# Editing a Helical Minibinder Against an ABM Domain Protein

The target is an ABM domain-containing protein from Gammaproteobacteria. Its binding site spans a helical surface and neighbouring strands and loops, where hydrophobic side chains lie among arginines and a lysine.

Target sequence: MVESQISYNIRPNVTEEEYWNTVQTLITTLVKDKKIKEFRAFENLMGDPQIKASVYWNEATHFANFAKSDEWRNLLREMRKVVSDIKIELWGPSRYLPDPVVVED

The starting design is a three-helix minibinder of 90 residues: HILTPAEEAEEQEIQARLRIKAELNAIFYITDLREYRRNTDRGIRAEILAEMVKHYRALRRIARELSRRSGEGTEDEIFRYYIRKAAREV

Structure prediction before any mutation:
Amino acid sequence: MVESQISYNIRPNVTEEEYWNTVQTLITTLVKDKKIKEFRAFENLMGDPQIKASVYWNEATHFANFAKSDEWRNLLREMRKVVSDIKIELWGPSRYLPDPVVVED
Amino acid sequence: HILTPAEEAEEQEIQARLRIKAELNAIFYITDLREYRRNTDRGIRAEILAEMVKHYRALRRIARELSRRSGEGTEDEIFRYYIRKAAREV
């Protein structure tokens, strides 16, 4: 399983409402397509970057196939209208510590 | 020097991860290049260009490492292979 992350800031001339109205449509479209297992959004409590979204994929090749699609290109185009500082990352299990370390009481 | 089966498996895993990284950086570079050509806004073009430079440099580094590890082509040949592949597929 791999996690794709996109982080960004809302443009200074864009209100939070304008941002959410745009992104809400994009999320709805993405979720309907059945290509993803889970979508999550986060607010950065330390401020910068302001927002992160995470998507879980079975394999890295599934993300690569999505990244080649017109859907991805259109999503990125619409996102650039309302956000800046876009950073895209794909995270897999650690080579050195692939399983979580559970801390007990 | 002859690698053990375990060492050979580890080497192949390292190279497989490098190939995925190369493919992704090439995809994002080509995507950004096409969006750069479409956009007329000077600020957005500057943002896209900065991302293109990041992906270009990353792909160069990966291609160099793949060349060194695999012996299957020069840095330039590997770089061009992934760019051309992405251009066909994007």

All structures and binding outcomes here are computed from modelled interfaces, not measured. Each mutant is built on the current lead, initially the starting design, and its edits are carried forward only if it becomes the new lead. Residues belong to the binder unless assigned to the target.

## 1. Asp32Lys and Glu89Tyr

Asp32, in helix 1, forms a salt bridge with target Arg80. Glu89, in helix 3, packs against target Lys68 and pairs with its charge. In this mutant, the binder's predicted hold on the target is far weaker. No reliable pose emerges, but removing two acids and placing a lysine near an arginine plausibly spoils the charge match.

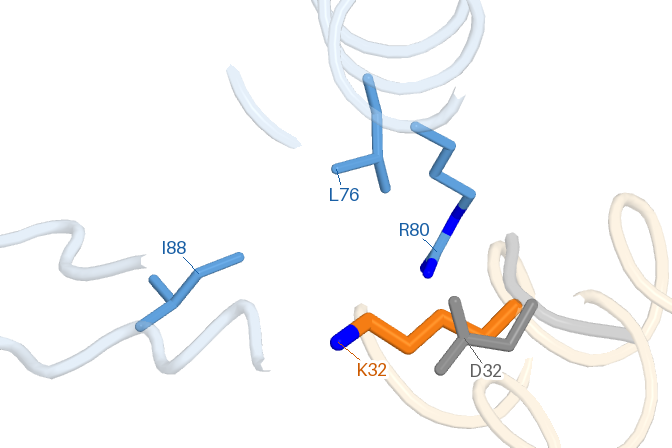
Asp32Lys with target Leu76, Arg80 and Ile88, showing the old side chain in gray, the new one in orange and target residues in blue. In every panel, a dashed line is a polar contact in that particular model; the text goes by what most predictions agree on, which may be fewer bonds.

## 2. Asp32Asn

This edit replaces the acid that pairs with target Arg80 with its neutral amide. The mutant is predicted to be comparable to the current lead. Asn32 hydrogen-bonds to the same arginine, suggesting that this position does not need a negative charge.

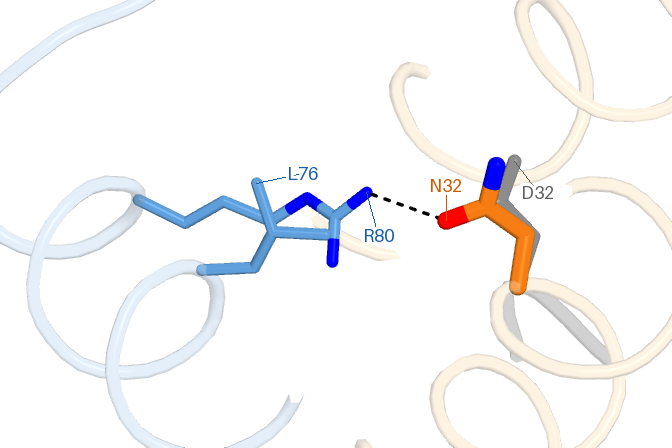
Asp32Asn with target Leu76 and Arg80.

## 3. Ala16Ser

Ala16, in helix 1, has no steady contact with the target. The binder with Ala16Ser is expected to match the current lead. Serine also stays clear of the target, while Arg17 gains a hydrogen bond to the backbone of target Pro93 without evident benefit.

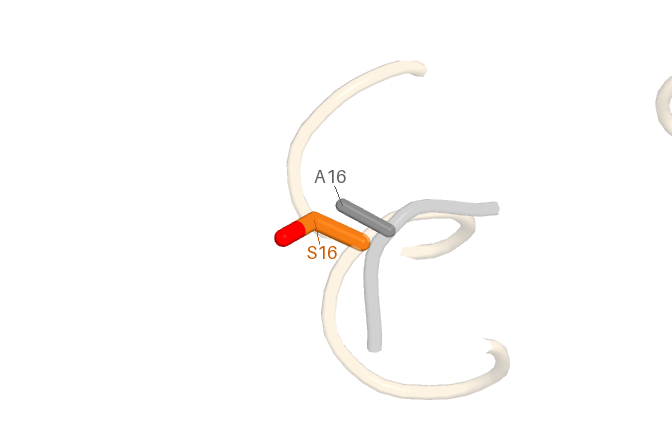
Ala16Ser, with no target residue close enough to draw.

## 4. Arg38Asn and Ile48Gln

Arg38, in helix 1, packs against target Arg77 despite their like charges. Ile48, in helix 2, packs against target Arg80. Together, the edits lower predicted affinity, and the pose is uncertain. An arginine offers a hydrocarbon stem as well as a charge, and the two amides may cover these stems poorly.

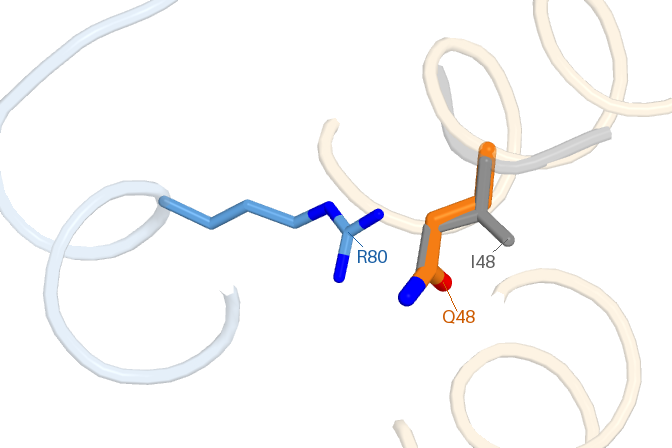
Ile48Gln with target Arg80.

## 5. Ile27Met, Glu35Trp and Lys85Trp

In helix 1, Ile27 rests on target Ala67 and Lys68, and Glu35 pairs with target Arg77. Lys85, in helix 3, sits near the like charge of target Lys68. The modelled hold on the target is far weaker, with no dependable pose. The lost salt bridge or the bulk of two tryptophans could be responsible.

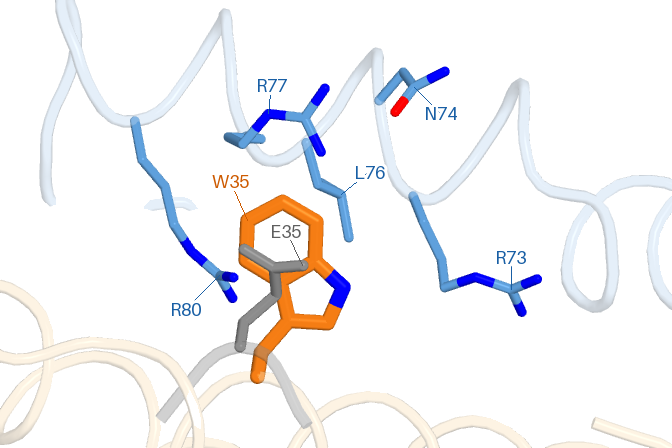
Glu35Trp with target Arg73, Leu76, Arg77 and Arg80.

## 6. Ile62Thr

Ile62 lies in helix 2 and makes no lasting target contact. The mutant is a stronger predicted binder and becomes the current lead. Thr62 is also off the interface. Arg17 gains the hydrogen bond to target Pro93, but that bond brought no gain in mutant 3, so the contacts do not explain the improvement.

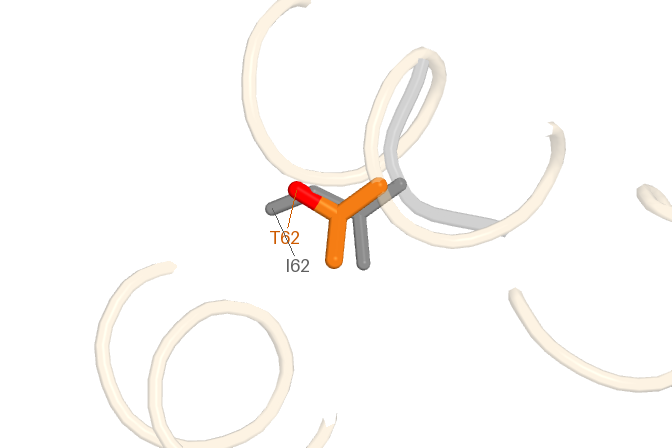
Ile62Thr, with no target residue close enough to draw.

## 7. Ile20Met, Glu47Asp and Val90Tyr

Ile20, in helix 1, packs against target Ala60, and Glu47, in helix 2, pairs with target Arg11. The terminal Val90 grazes target Lys68 and Arg73. This binder is predicted to underperform the current lead by a wide margin, and cannot be placed with confidence. The shorter acid may miss its partner, or the other replacements may fit badly.

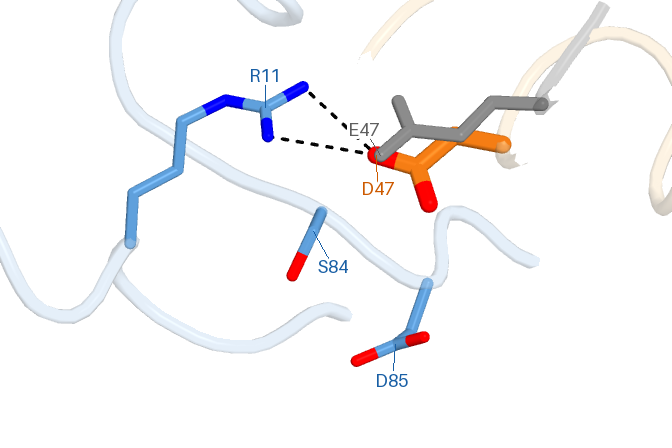
Glu47Asp with target Arg11, Ser84 and Asp85.

## 8. Asp32Asn and Val53Pro

Asp32 pairs with target Arg80, while Val53, in helix 2, has no steady target contact. These edits raise predicted affinity, and both enter the current lead. Asn32 hydrogen-bonds to target Arg80, and Ile44 now packs against that arginine too. Since Asp32Asn alone made little difference earlier, Pro53 may help by reshaping helix 2, although it is never tested alone.

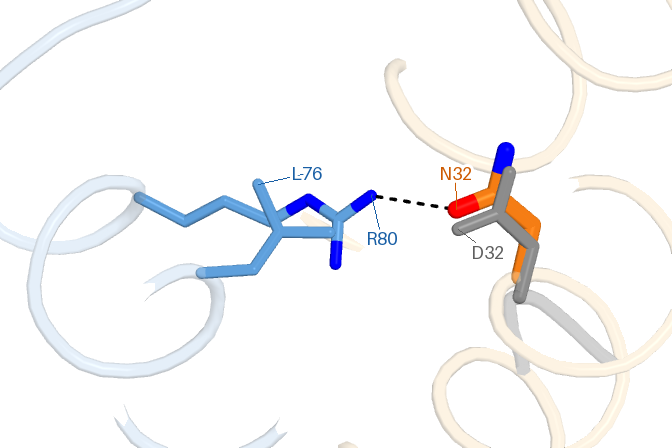
Asp32Asn with target Leu76 and Arg80.

## 9. Phe79Ala

Phe79, in helix 3, does not consistently touch the target. In the Phe79Ala mutant, the predicted hold is essentially unchanged. Alanine makes no contact either, and Ile14 loses its packing against target Arg95. The ring appears dispensable for modelled binding.

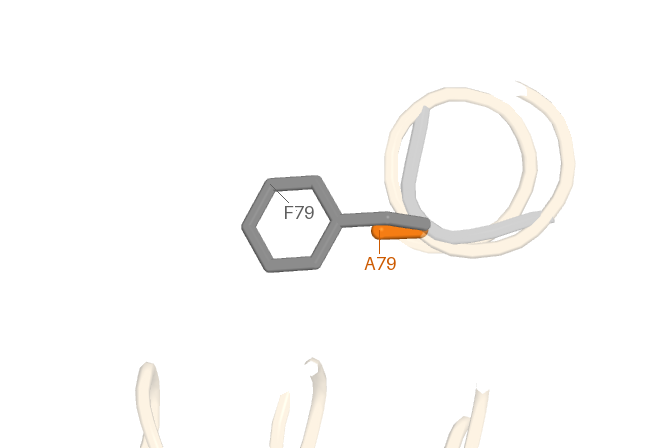
Phe79Ala, with no target residue close enough to draw.

## 10. Ile48Trp, Lys54Trp and Glu89Asp

Ile48 packs against target Arg80, Lys54 in helix 2 brushes target Lys87 and Ile88, and Glu89 pairs with target Lys68. The mutant is comparable to the current lead in predicted binding.

Trp48 spreads across target Leu76, Arg77 and Arg80, Trp54 makes no steady contact, and Asp89 keeps the salt bridge. However, Asn32, Ile44 and Glu51 all lose their interactions with target Arg80, which may cancel the benefit of broader packing.

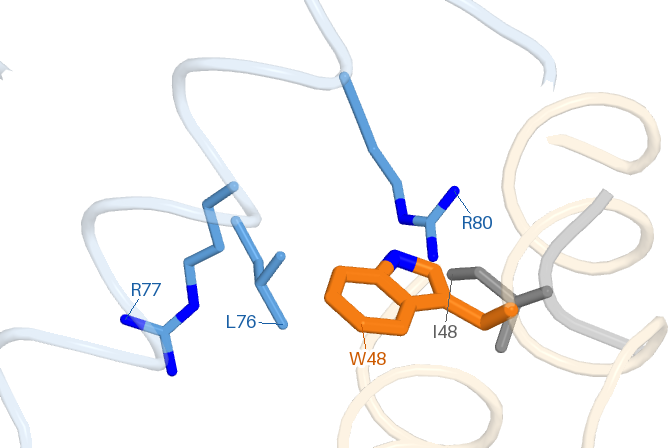
Ile48Trp with target Leu76, Arg77 and Arg80.

## 11. Ile20Leu, Asn32Asp and Pro53Val

Ile20 rests on target Ala60, Asn32 hydrogen-bonds to target Arg80, and Pro53 is off the interface. The mutant is expected to underperform the current lead. Asp32 regains its salt bridge, but Leu20 only skims target Ala60, and Arg17 loses its bond to target Pro93. Reversing the edits of mutant 8 could account for the decline, with looser packing perhaps contributing.

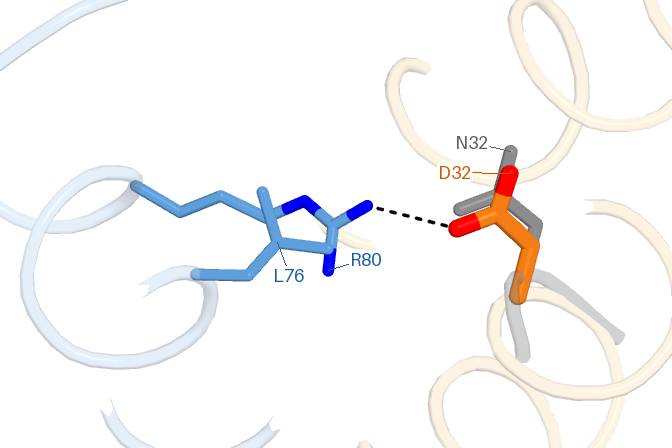
Asn32Asp with target Leu76 and Arg80.

## 12. Glu10Arg, Arg38Lys and Glu89Gln

Glu10, in helix 1, pairs with target Arg95, Arg38 lies against target Arg77, and Glu89 pairs with target Lys68. The combination lowers predicted affinity. Arg10 now faces a like charge, Lys38 keeps the repulsion without the packing, and Gln89 packs without a salt bridge. Each plausibly suits this basic surface less well.

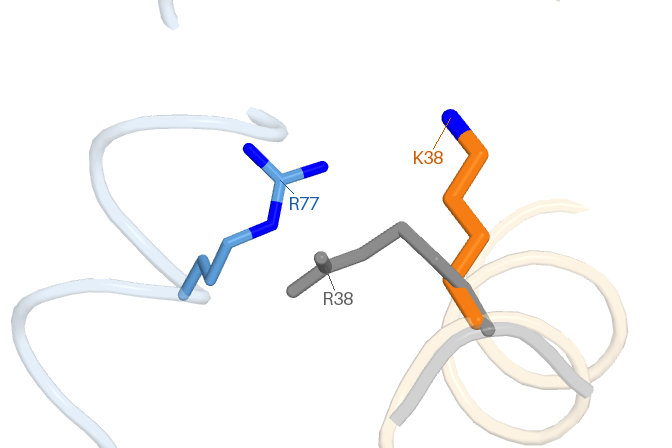
Arg38Lys with target Arg77.

## 13. Ile48Leu, His55Tyr and Arg57Ala

All three positions lie in helix 2, and only Ile48 steadily touches the target, at Arg80. The predicted hold is stronger, and this mutant becomes the current lead.

Leu48 keeps the packing, Tyr55 lightly touches target Ile88, Ala57 makes no contact, and Asn32 loses its hydrogen bond. These changes do not clearly explain the gain. Removing a positive charge may help against a basic site, but no edit is isolated.

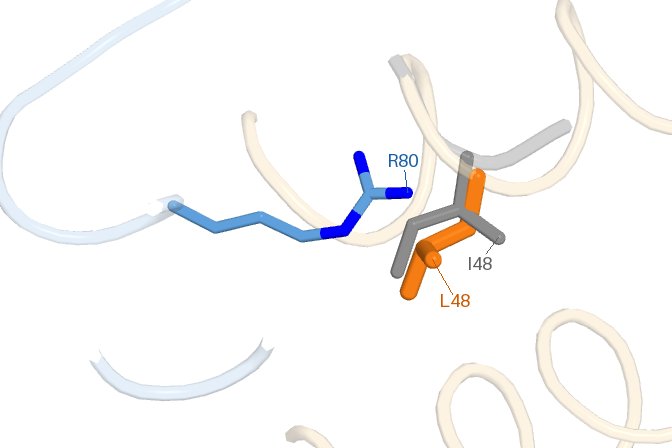
Ile48Leu with target Arg80.

## 14. Glu35Ala, Glu51Val and Glu89Leu

These glutamates, one from each helix, pair with target Arg77, Arg80 and Lys68, respectively. The mutant is a far weaker predicted binder than the current lead. Ala35 and Val51 make only glancing contacts, while Leu89 still packs against target Lys68. All three salt bridges disappear, as does the one from Glu10 to target Arg95, making lost charge pairing the likely cause.

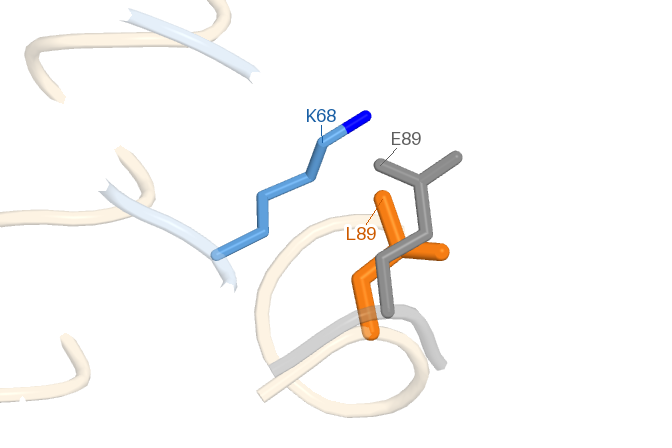
Glu89Leu with target Lys68.

## 15. Glu23Asp, Leu48Ile and Glu89Leu

Glu23, in helix 1, and Glu89 both pair with target Lys68, while Leu48 packs against target Arg80. This binder is predicted to fall far short of the current lead. Ile48 keeps its packing, but Asp23 loses contact, apparently for lack of reach, and Leu89 offers packing alone. Target Lys68 thus loses both acidic partners, which probably matters most.

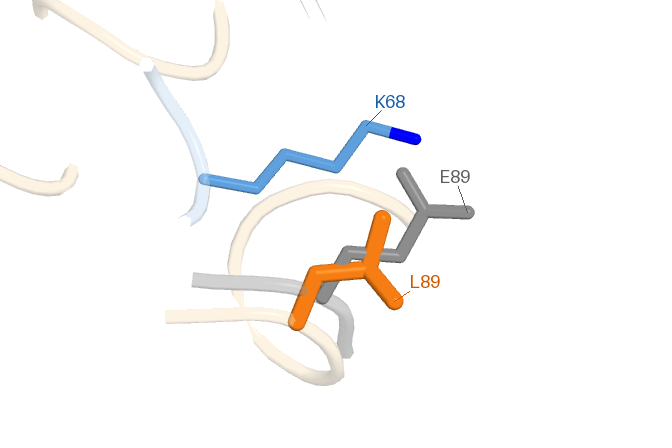
Glu89Leu with target Lys68.

## 16. Glu13Val, Phe28Tyr and Tyr55Trp

In helix 1, Glu13 grazes target Arg95, and Phe28 nestles among target Phe63, Ala67, Trp72 and Ile88. Tyr55 brushes target Ile88. The edits sharply lower predicted affinity.

Val13 packs against target Arg95 while Arg17 ceases to, and Trp55 remains peripheral. Tyr28 hydrogen-bonds to target Trp72 but no longer packs against target Phe63 or Ala67. Its hydroxyl may displace the ring from this hydrophobic patch, though the other edits could share the cost.

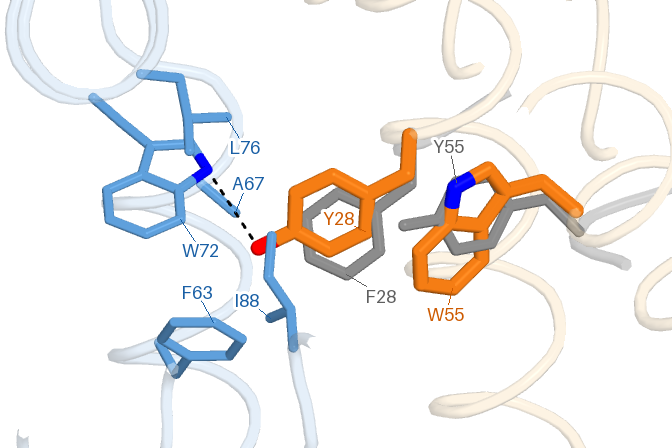
Phe28Tyr and Tyr55Trp with target Phe63, Ala67, Trp72, Leu76 and Ile88.

## 17. Glu10Lys and Glu47Ala

Glu10 pairs with target Arg95, and Glu47 with target Arg11. In this mutant, the modelled hold is weaker. Lys10 makes no steady contact, and Ala47 only skims target Arg80. At least one of the lost salt bridges probably contributes to binding.

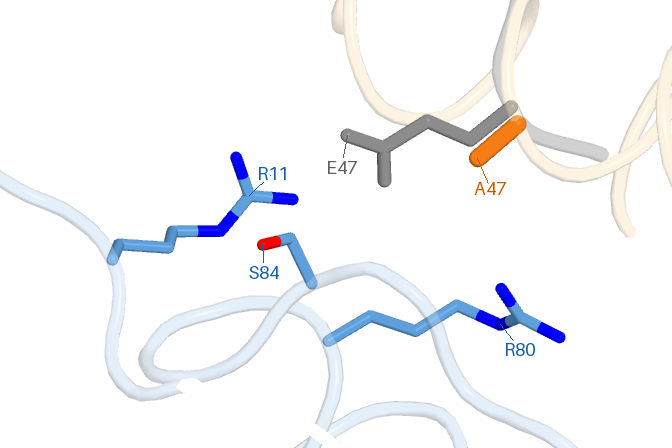
Glu47Ala with target Arg11, Arg80 and Ser84.

## 18. Ile83Leu

Ile83, in helix 3, has no stable target contact. The mutant is predicted to be on a par with the current lead. Leu83 likewise stays off the interface, consistent with a harmless exchange of similar side chains.

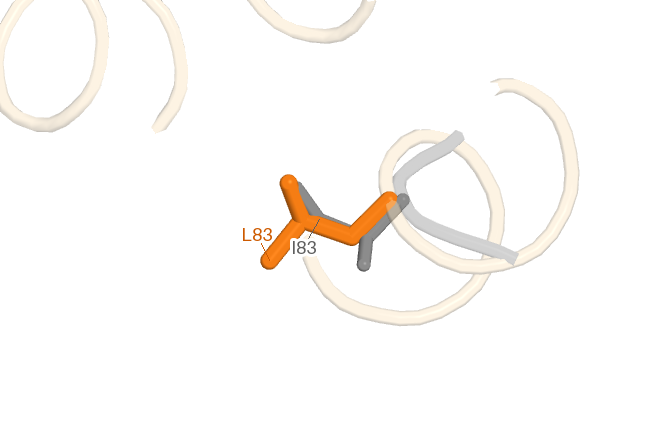
Ile83Leu, with no target residue close enough to draw.

## 19. Glu23Met, Glu35Arg and Val90Ala

Glu23 pairs with target Lys68 and Glu35 with target Arg77, while Val90 now packs against target Lys68 and Arg73. The mutant is expected to underperform the current lead greatly, and no trustworthy pose is found. Removing two acids and introducing arginine among the target's own arginines is a likely explanation.

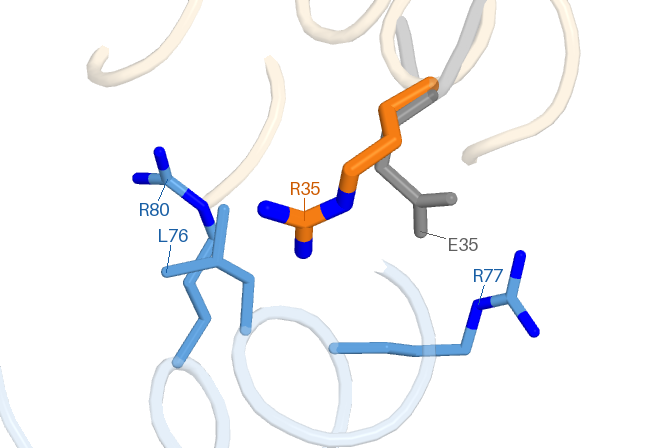
Glu35Arg laid onto the earlier design's pose, with target Leu76, Arg77 and Arg80.

## What this target wants from a binder

The best design is mutant 13, which carries Asp32Asn, Ile48Leu, Val53Pro, His55Tyr, Arg57Ala and Ile62Thr. It is predicted to bind far better than the starting design, through a confidently modelled interface.

Final sequence: HILTPAEEAEEQEIQARLRIKAELNAIFYITNLREYRRNTDRGIRAELLAEMPKYYAALRRTARELSRRSGEGTEDEIFRYYIRKAAREV

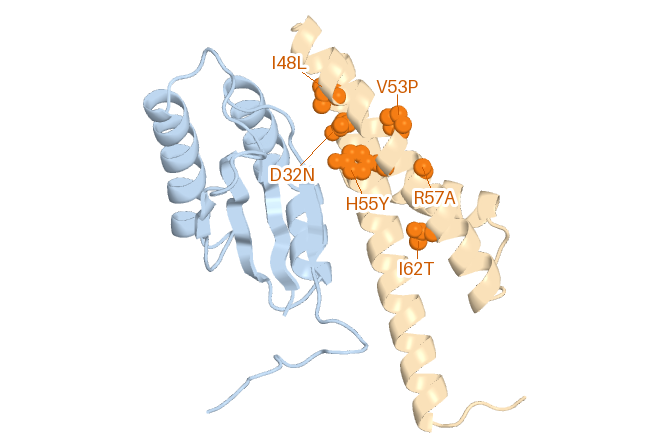
The final complex, with the target in pale blue, the binder in pale orange and side chains that differ from the start as orange spheres.

The predictions favor a hydrophobic face on helix 1, where Ile20, Leu24, Ile27 and Phe28 cover target Ala60, Phe63, Ala64, Ala67, Trp72, Ile88 and Leu90. On helix 2, they favor nonpolar packing against target Arg80 from Ile44 and position 48, where leucine, isoleucine and tryptophan all appear workable.

Around this packing, they favor acids: Glu10 for target Arg95, Glu23 and Glu89 for target Lys68, Glu35 for target Arg77, Glu47 for target Arg11, and Glu51 for target Arg80. Aspartate appears tolerated at 89, whereas mutants with the shorter acid at 23 or 47 fare much worse. Position 32 accepts a neutral amide. Edits away from the interface, as at 62, can also improve predicted binding for reasons the contacts do not reveal.

The predictions argue against stripping or reversing these negative charges, adding a hydroxyl to Phe28, or giving up the packing of Arg38. Because these warnings come from combined edits, the overall pattern is better supported than the role of any single residue.